# Ranking minibinder variants along the edge of a cadherin-like domain

One aspartate stood out at this binding site: it sat in a target loop and formed salt bridges with both a lysine and an arginine of the starting binder. The target was a dystroglycan-type cadherin-like domain-containing protein, and the design was a 94-residue minibinder. All structures and binding outcomes here were computed, not measured.

Target sequence: MSLGTFTKQPIEKLDYDVLYDDWLTPGDGLGVVKVTIDKPGLTSPRQNVSSSALKVWIAGGTDGVTYKVTVTAETDDGRIKQDEFKIKVKEY

Starting binder: SFHQQQRNAAEAAKKLREVAADMEKNDGLDVKVEVNEQRQGGRNVVSVLLEVAKKGAGPDRALIALMNVKPKTTAATIFRRGKRALKVMRKDVQ

Folding the sequences together gives this model.
């Protein structure tokens, strides 16, 4: 599922939240979450996971490049959901 | 308890670092295993971070996985999940 497109400048280090409350069933929760970025230059320097949410910090990127960040979450009950958002890097 | 979550995560991470060392020696990878703790929504949160990259590729080409450590998550469960994740990441990073 696409979670949207966000703009950042190369120097900015920003946090992005992925919320799973509406998707999770009662008694289930996040077990393992994988984060991938499709092109070099953008990094995730810090992440936090709980039973219902992922926070991903995103840093860097090359001016004029749009990156796709893919998040793959597996729950304790074995459900898997994949979401993506785009980061458009632009110097202003 | 939060202390037991920390001990379970640390125990599993120690074993996962042995797997990571083998991957670095045998597969030409840089592998990071880190126990993270922080406060979120009034609760202390424990997780285990896995990063895998080709040696010398840098952090922007690393694959990232996070394992959530709940109050009842055992060290054996953390290790089993982590070993499986590292196996997949080793394949995916190529």
């Amino acid at each position: 599922m696409s979670l949207g497109t966000f703009t950042k400048q190369p120097i900015e280090k920003l946090d992005y939240d992925v919320l799973y409350d509406d998707w999770l069933t009662p008694g289930d929760g996040l077990g393992v979450v994988k984060v991938t970025i499709d092109k070099p230059g953008l990094t995730s320097p810090r992440q936090n996971v709980s039973s219902s949410a992922l926070k991903v910090w995103i840093a860097g990127g090359t001016d004029g490049v749009t990156y796709k960040v893919t998040v793959t979450a597996e729950t304790d009950d074995g459900r898997i959901k994949q979401d993506e958002f785009k980061i458009k890097v632009k110097e202003y | 308890s939060f202390h037991q979550q920390q001990r379970n995560a640390a125990e599993a991470a120690k074993k996962l670092r042995e797997v990571a060392a083998d991957m670095e020696k045998n597969d030409g990878l840089d592998v990071k295993v880190e126990v993270n703790e922080q406060r979120q929504g009034g609760r202390n949160v424990v997780s285990v971070l896995l990063e895998v990259a080709k040696k010398g590729a840098g952090p922007d080409r690393a694959l990232i996985a996070l394992m959530n450590v709940k109050p009842k998550t055992t060290a054996a469960t953390i290790f089993r999940r982590g070993k499986r994740a590292l196996k997949v990441m080793r394949k995916d990073v190529q």

The binder's third strand paired with the target through backbone hydrogen bonds to Gly31, Val33 and Val35. Each round changed the parent sequence, meaning the best design up to that point.

## Round 1: M67F and N68T

On the binder's third strand, Met67 touched target Val32, while Asn68 hydrogen-bonded to target Leu30 and Gly31 and rested against Val49 and Ser50. With M67F and N68T, predicted binding ranked far below the parent sequence's.

Both replacements kept their packing, but Thr68 lost the hydrogen bonds. That may have loosened the strand pairing, although Phe67 could share the blame.

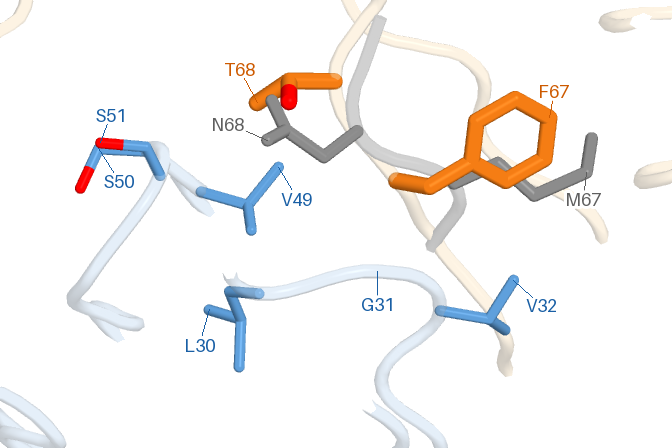
N68T and M67F, with old side chains in gray, new ones in orange, and target residues including Leu30, Gly31, Val32 and Val49 in blue. Dashes in these pictures mark polar contacts in a single prediction; some don't hold up in repeat predictions, and the text doesn't count them.

## Round 2: R61A and R81E

Binder loop residue Arg61 lay against target Pro40. Arg81, on the binder's second helix, touched target Val32 and formed a salt bridge with Asp76. The variant carrying R61A and R81E greatly underperformed the parent sequence in modelled binding.

Neither new residue held a steady contact. Alanine probably lacked the reach, and Asp76 may have repelled the glutamate.

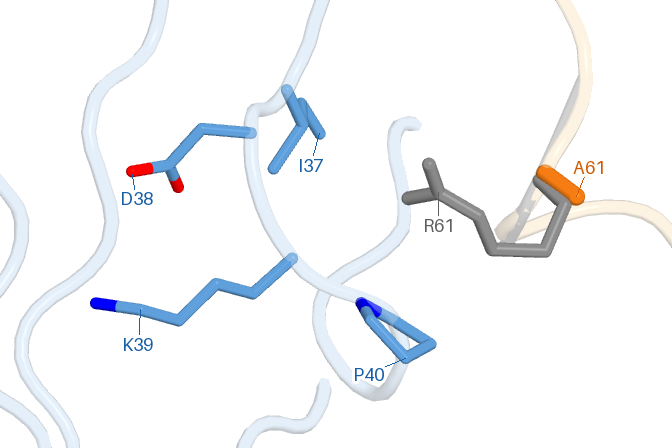
R61A near target residues Ile37 to Pro40.

## Round 3: N36T and R61K

Asn36, on the binder's first strand, had no lasting target contact, while Arg61 touched target Pro40. Against the parent sequence, N36T and R61K were predicted to leave a much poorer binder.

No reliable bound arrangement emerged. Lysine preserved the positive charge, so charge there was apparently insufficient, but either change could have been responsible.

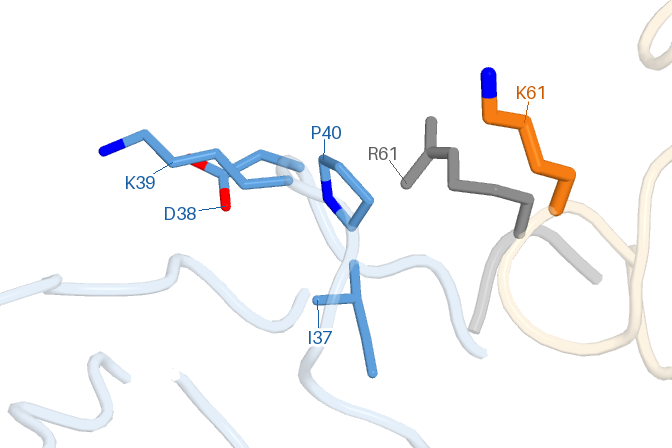
R61K with target Ile37, Asp38, Lys39 and Pro40.

## Round 4: I64Q and K70F

Ile64, on the binder's third strand, paired with the backbone of target Val35 and leaned on Gln47. Binder loop residue Lys70 touched target Gly29 and formed a salt bridge with Asp76. With I64Q and K70F, expected binding fell far below the parent sequence's.

The variant could not be placed with confidence. Losing a hydrophobic side chain, a charge pair or both may explain this.

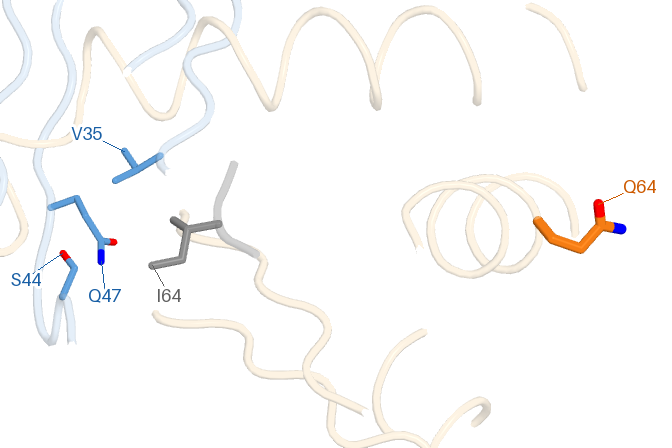
I64Q, laid onto the parent's pose, beside target Val35, Ser44 and Gln47.

## Round 5: R61F and N68Q

These changes replaced the binder arginine beside target Pro40 and the asparagine bonded to target Leu30 and Gly31. Carrying R61F and N68Q, the binder underperformed the parent sequence in predicted binding.

Phe61 only grazed target Ile37. Gln68 kept the Gly31 bond but traded the one to Leu30 for one to target Ser51. The retained strand pairing may have limited the damage.

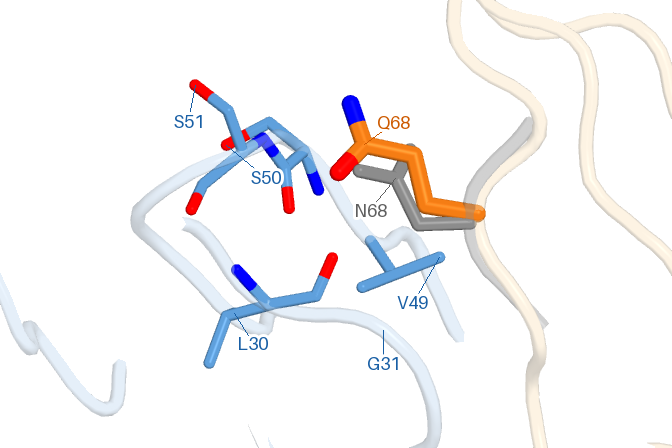
N68Q among target Leu30, Gly31, Val49, Ser50 and Ser51.

## Round 6: S1N and I64T

The binder's terminal Ser1 made no steady target contact, whereas Ile64 met target Val35 and Gln47. Compared with the parent sequence, S1N and I64T were predicted to weaken binding sharply.

There was no dependable model of the complex. Thr64 was the likelier cause, since it put a smaller, polar side chain into the interface.

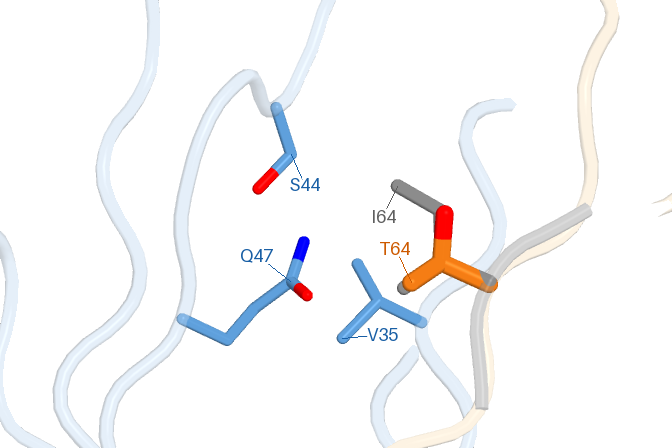
I64T near target Val35, Ser44 and Gln47.

## Round 7: I64V and M67Y

Both changes fell on the binder's pairing strand, where Ile64 rested on target Gln47 and Met67 on target Val32. With I64V and M67Y, modelled binding ranked far below the parent sequence's.

The bound position was uncertain. Valine may have been too short to cover Gln47, or tyrosine too bulky beside Val32.

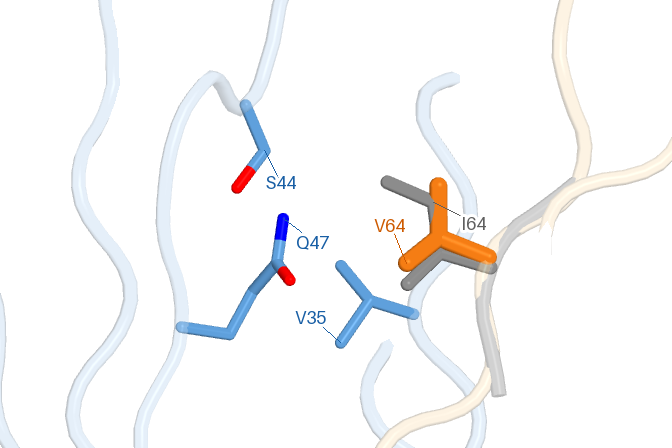
I64V, overlaid on the parent's pose, with target Val35, Ser44 and Gln47.

## Round 8: Q38H and L49V

Gln38, on the binder's first strand, touched and hydrogen-bonded to target Asn48. Leu49, on its second strand, brushed target Gln47. The variant with Q38H and L49V far outperformed the parent sequence in predicted binding and became the new parent.

His38 lay against Asn48 without the hydrogen bond, and binder Val49 still only brushed Gln47. Binder Val45 and Leu66 gained contacts with target Ser50 and Val33, respectively. The surfaces may have settled closer, though neither change could be credited alone.

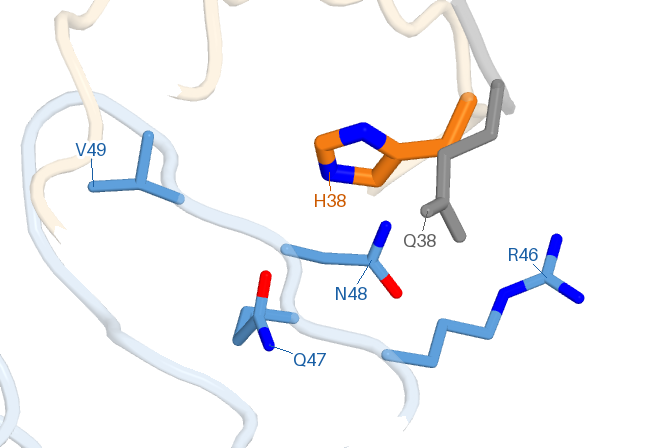
Q38H beside target residues Arg46 to Val49.

## Round 9: H38Y

The binder's newly adopted His38 rested on target Asn48. Against the parent sequence, H38Y was predicted to leave a poorer binder.

Tyr38 still touched Asn48, while binder Leu66 lost its packing against target Val33. The larger ring may have fitted less comfortably, but the contacts gave no firm explanation.

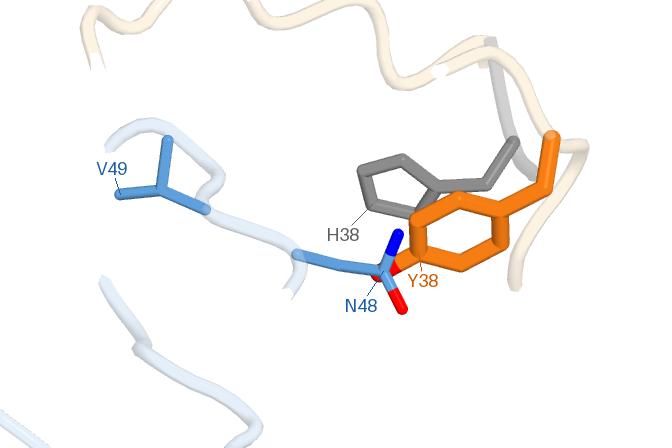
H38Y next to target Asn48 and Val49.

## Round 10: A65S

Ala65, midway along the binder's pairing strand, made only glancing contact with target Val33 and Lys34. With A65S, computed binding dropped far below the parent sequence's.

Ser65 made the same light contacts, so these did not explain the drop. Possibly its hydroxyl was shielded from water without finding a hydrogen-bond partner.

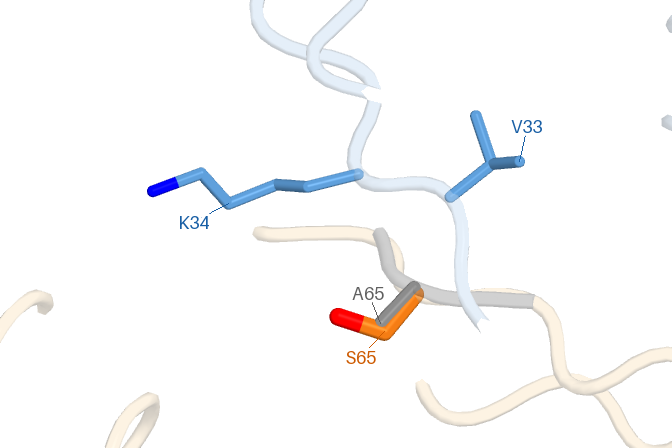
A65S facing target Val33 and Lys34.

## Round 11: K70H

Binder Lys70 formed a loop-to-loop salt bridge with target Asp76. The binder carrying K70H roughly matched the parent sequence in predicted binding, and the change was not kept.

His70 hydrogen-bonded to Asp76, suggesting that another polar interaction could stand in for the salt bridge.

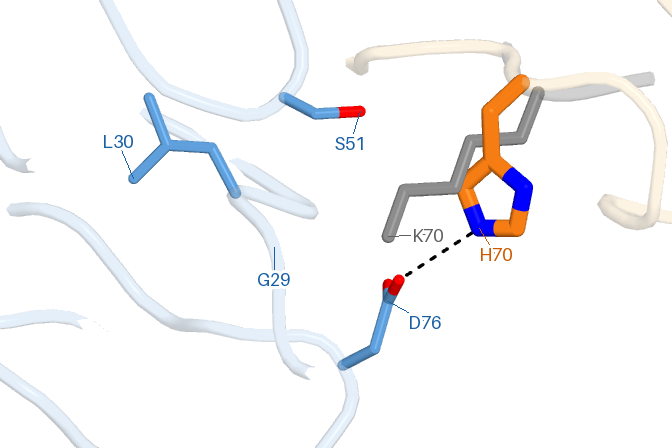
K70H with target Gly29, Leu30, Ser51 and Asp76.

## Round 12: A65F

This round returned to binder Ala65, which skimmed target Val33 and Lys34. Relative to the parent sequence, A65F was predicted to make binding much weaker.

No trustworthy complex resulted. Together with the serine variant, this suggested a tight space suited to a small, nonpolar side chain.

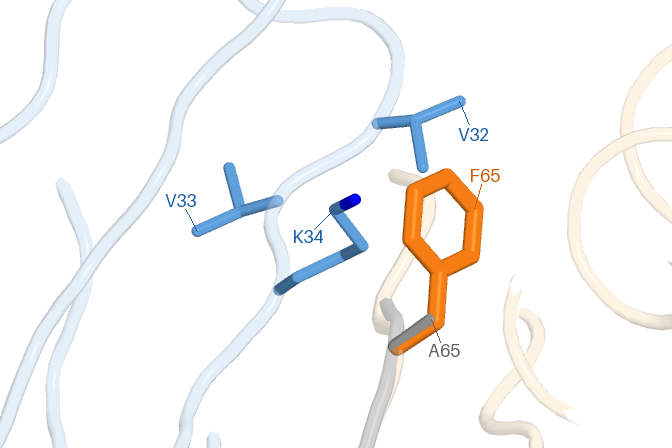
A65F, placed on the parent's pose, beside target Val32, Val33 and Lys34.

## Round 13: Q40D and M67V

Gln40, on the binder's first strand, lightly touched target Ser50 and Ala53, and binder Met67 lay on target Val32. With Q40D and M67V, predicted binding ranked above the parent sequence's, and both changes were carried forward.

Asp40 merely grazed Ser50, as Val67 did target Gly31 and Val32. Some packing was lost elsewhere, but binder Asn36 and Asn68 gained hydrogen bonds to the backbones of target Gln47 and Ser50, respectively. Valine's preference for strands may have helped, although the changes were not tested separately.

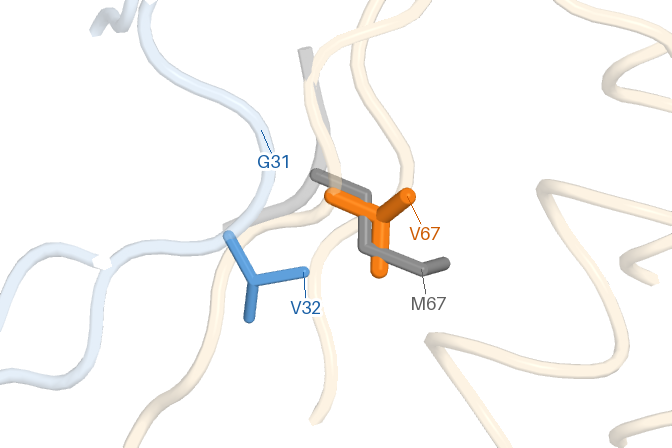
M67V near target Gly31 and Val32.

## Round 14: L66H and N68S

Binder Leu66 paired with target Val33 and covered Gln47 and Val49, while binder Asn68 hydrogen-bonded to target Leu30, Gly31 and Ser50. Carrying L66H and N68S, the binder fell far short of the parent sequence in modelled binding.

It had no convincing placement on the target. Histidine may have been too polar for leucine's niche, and serine too short for asparagine's bonds.

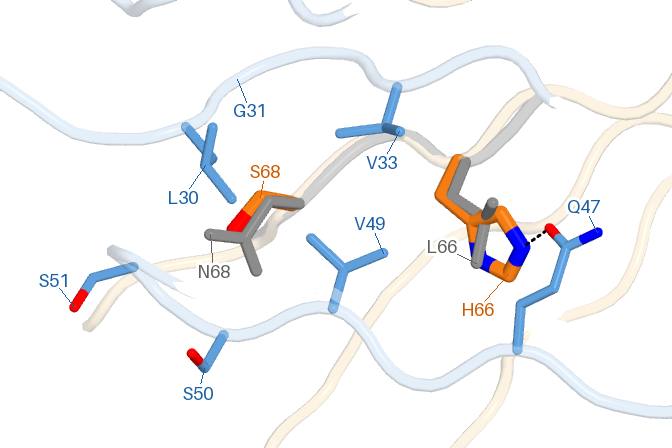
L66H and N68S among target residues including Leu30, Gly31, Val33, Gln47 and Val49.

## Round 15: I64F

Binder Ile64 still paired with target Val35 and pressed against Gln47. Against the parent sequence, I64F was predicted to leave binding about unchanged, so isoleucine stayed.

Phe64 kept both interactions and also reached target Ser44. Given the variants containing glutamine, threonine and valine, this position seemed to favor a sizeable hydrophobic residue, with no benefit from going larger than isoleucine.

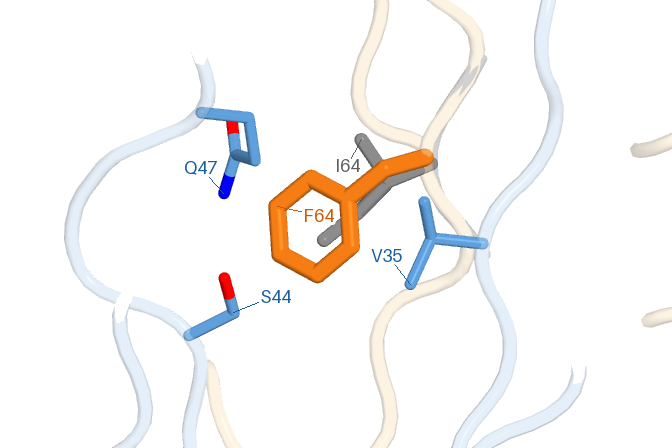
I64F alongside target Val35, Ser44 and Gln47.

## Round 16: L63V

Leu63, early in the binder's pairing strand, rested on target Thr36. With L63V, expected binding ranked above the parent sequence's, making this variant the new parent.

Val63 kept the Thr36 contact, and both it and binder Ala65 now packed against target Lys34. The compact, beta-branched valine probably let the strands sit more snugly together.

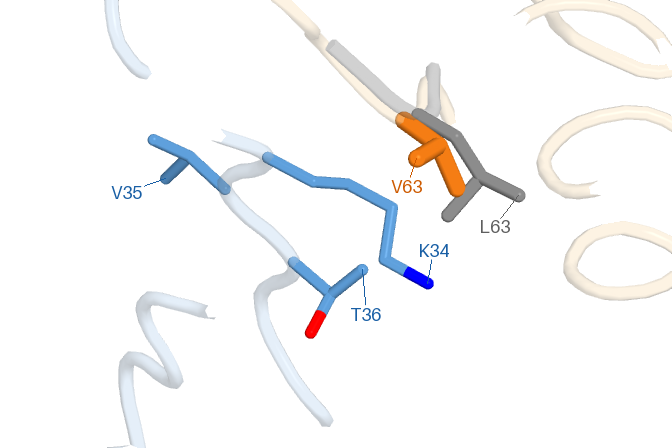
L63V opposite target Lys34, Val35 and Thr36.

## Round 17: N36L and D92W

Binder Asn36 hydrogen-bonded to target Gln47 and Asn48. Asp92, on the binder's second helix, formed a salt bridge with target Lys34. The variant carrying N36L and D92W greatly underperformed the parent sequence in predicted binding.

The binder adopted a different pose, with Leu36 making no steady contact and Trp92 spread across target Val32, Val33, Lys34, Thr72 and Glu74. This broad packing apparently could not offset the lost polar interactions.

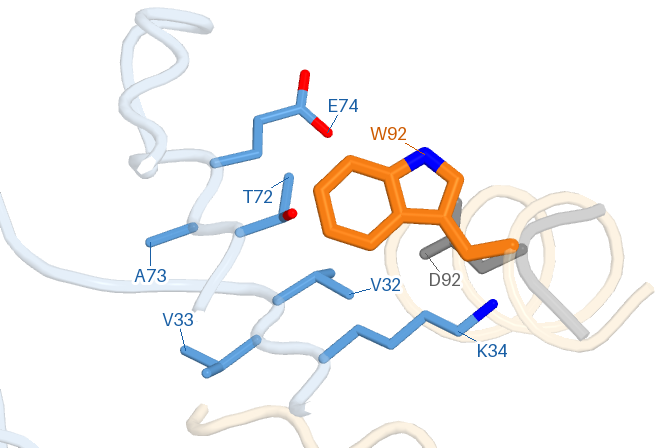
D92W, with the parent laid onto the new pose, near target Val32 to Lys34 and Thr72 to Glu74.

## What this target wants from a binder

The best design came from round 16 and combined Q38H, Q40D, L49V, L63V and M67V. Its predicted binding ranked far above the starting design's, with a confidently modelled interface.

Final binder: SFHQQQRNAAEAAKKLREVAADMEKNDGLDVKVEVNEHRDGGRNVVSVVLEVAKKGAGPDRAVIALVNVKPKTTAATIFRRGKRALKVMRKDVQ

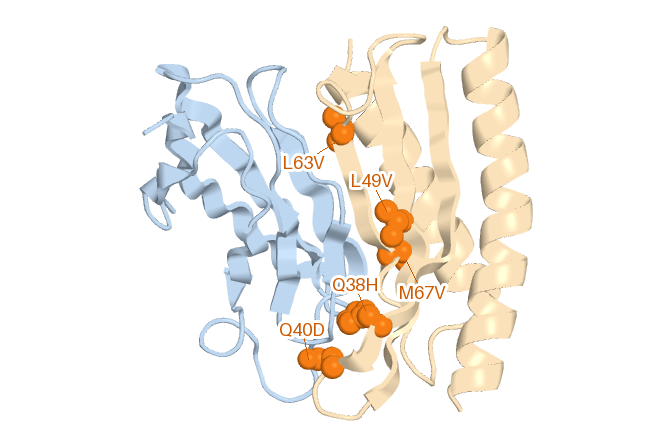
The final complex, with the target in pale blue, the binder in pale orange, and side chains that differ from the start as orange spheres.

The predictions favored a strand pairing through binder positions 64, 66 and 68 with target Val35, Val33 and Gly31. Along it, they preferred isoleucine or phenylalanine at 64, alanine at 65, hydrophobic leucine at 66 and hydrogen-bonding asparagine at 68. Compact valine was favored at 63 and, together with Asp40, at 67.

Around that strand, the favored binder set Asn36 and His38 against target Asn48, and Asp60 and Arg61 against target Pro40. It also matched charges: binder Lys70 and Arg81 met target Asp76, Arg84 met target Glu74, and Asp92 met target Lys34. Histidine was tolerated at 70.

The clearest things to avoid in the binder were serine or phenylalanine at 65 and tyrosine at 38. Paired changes also argued, less directly, against smaller or polar residues at 64, aromatic rings at 67, and replacing Asn36, Arg61, Leu66, Asn68, Arg81 or Asp92.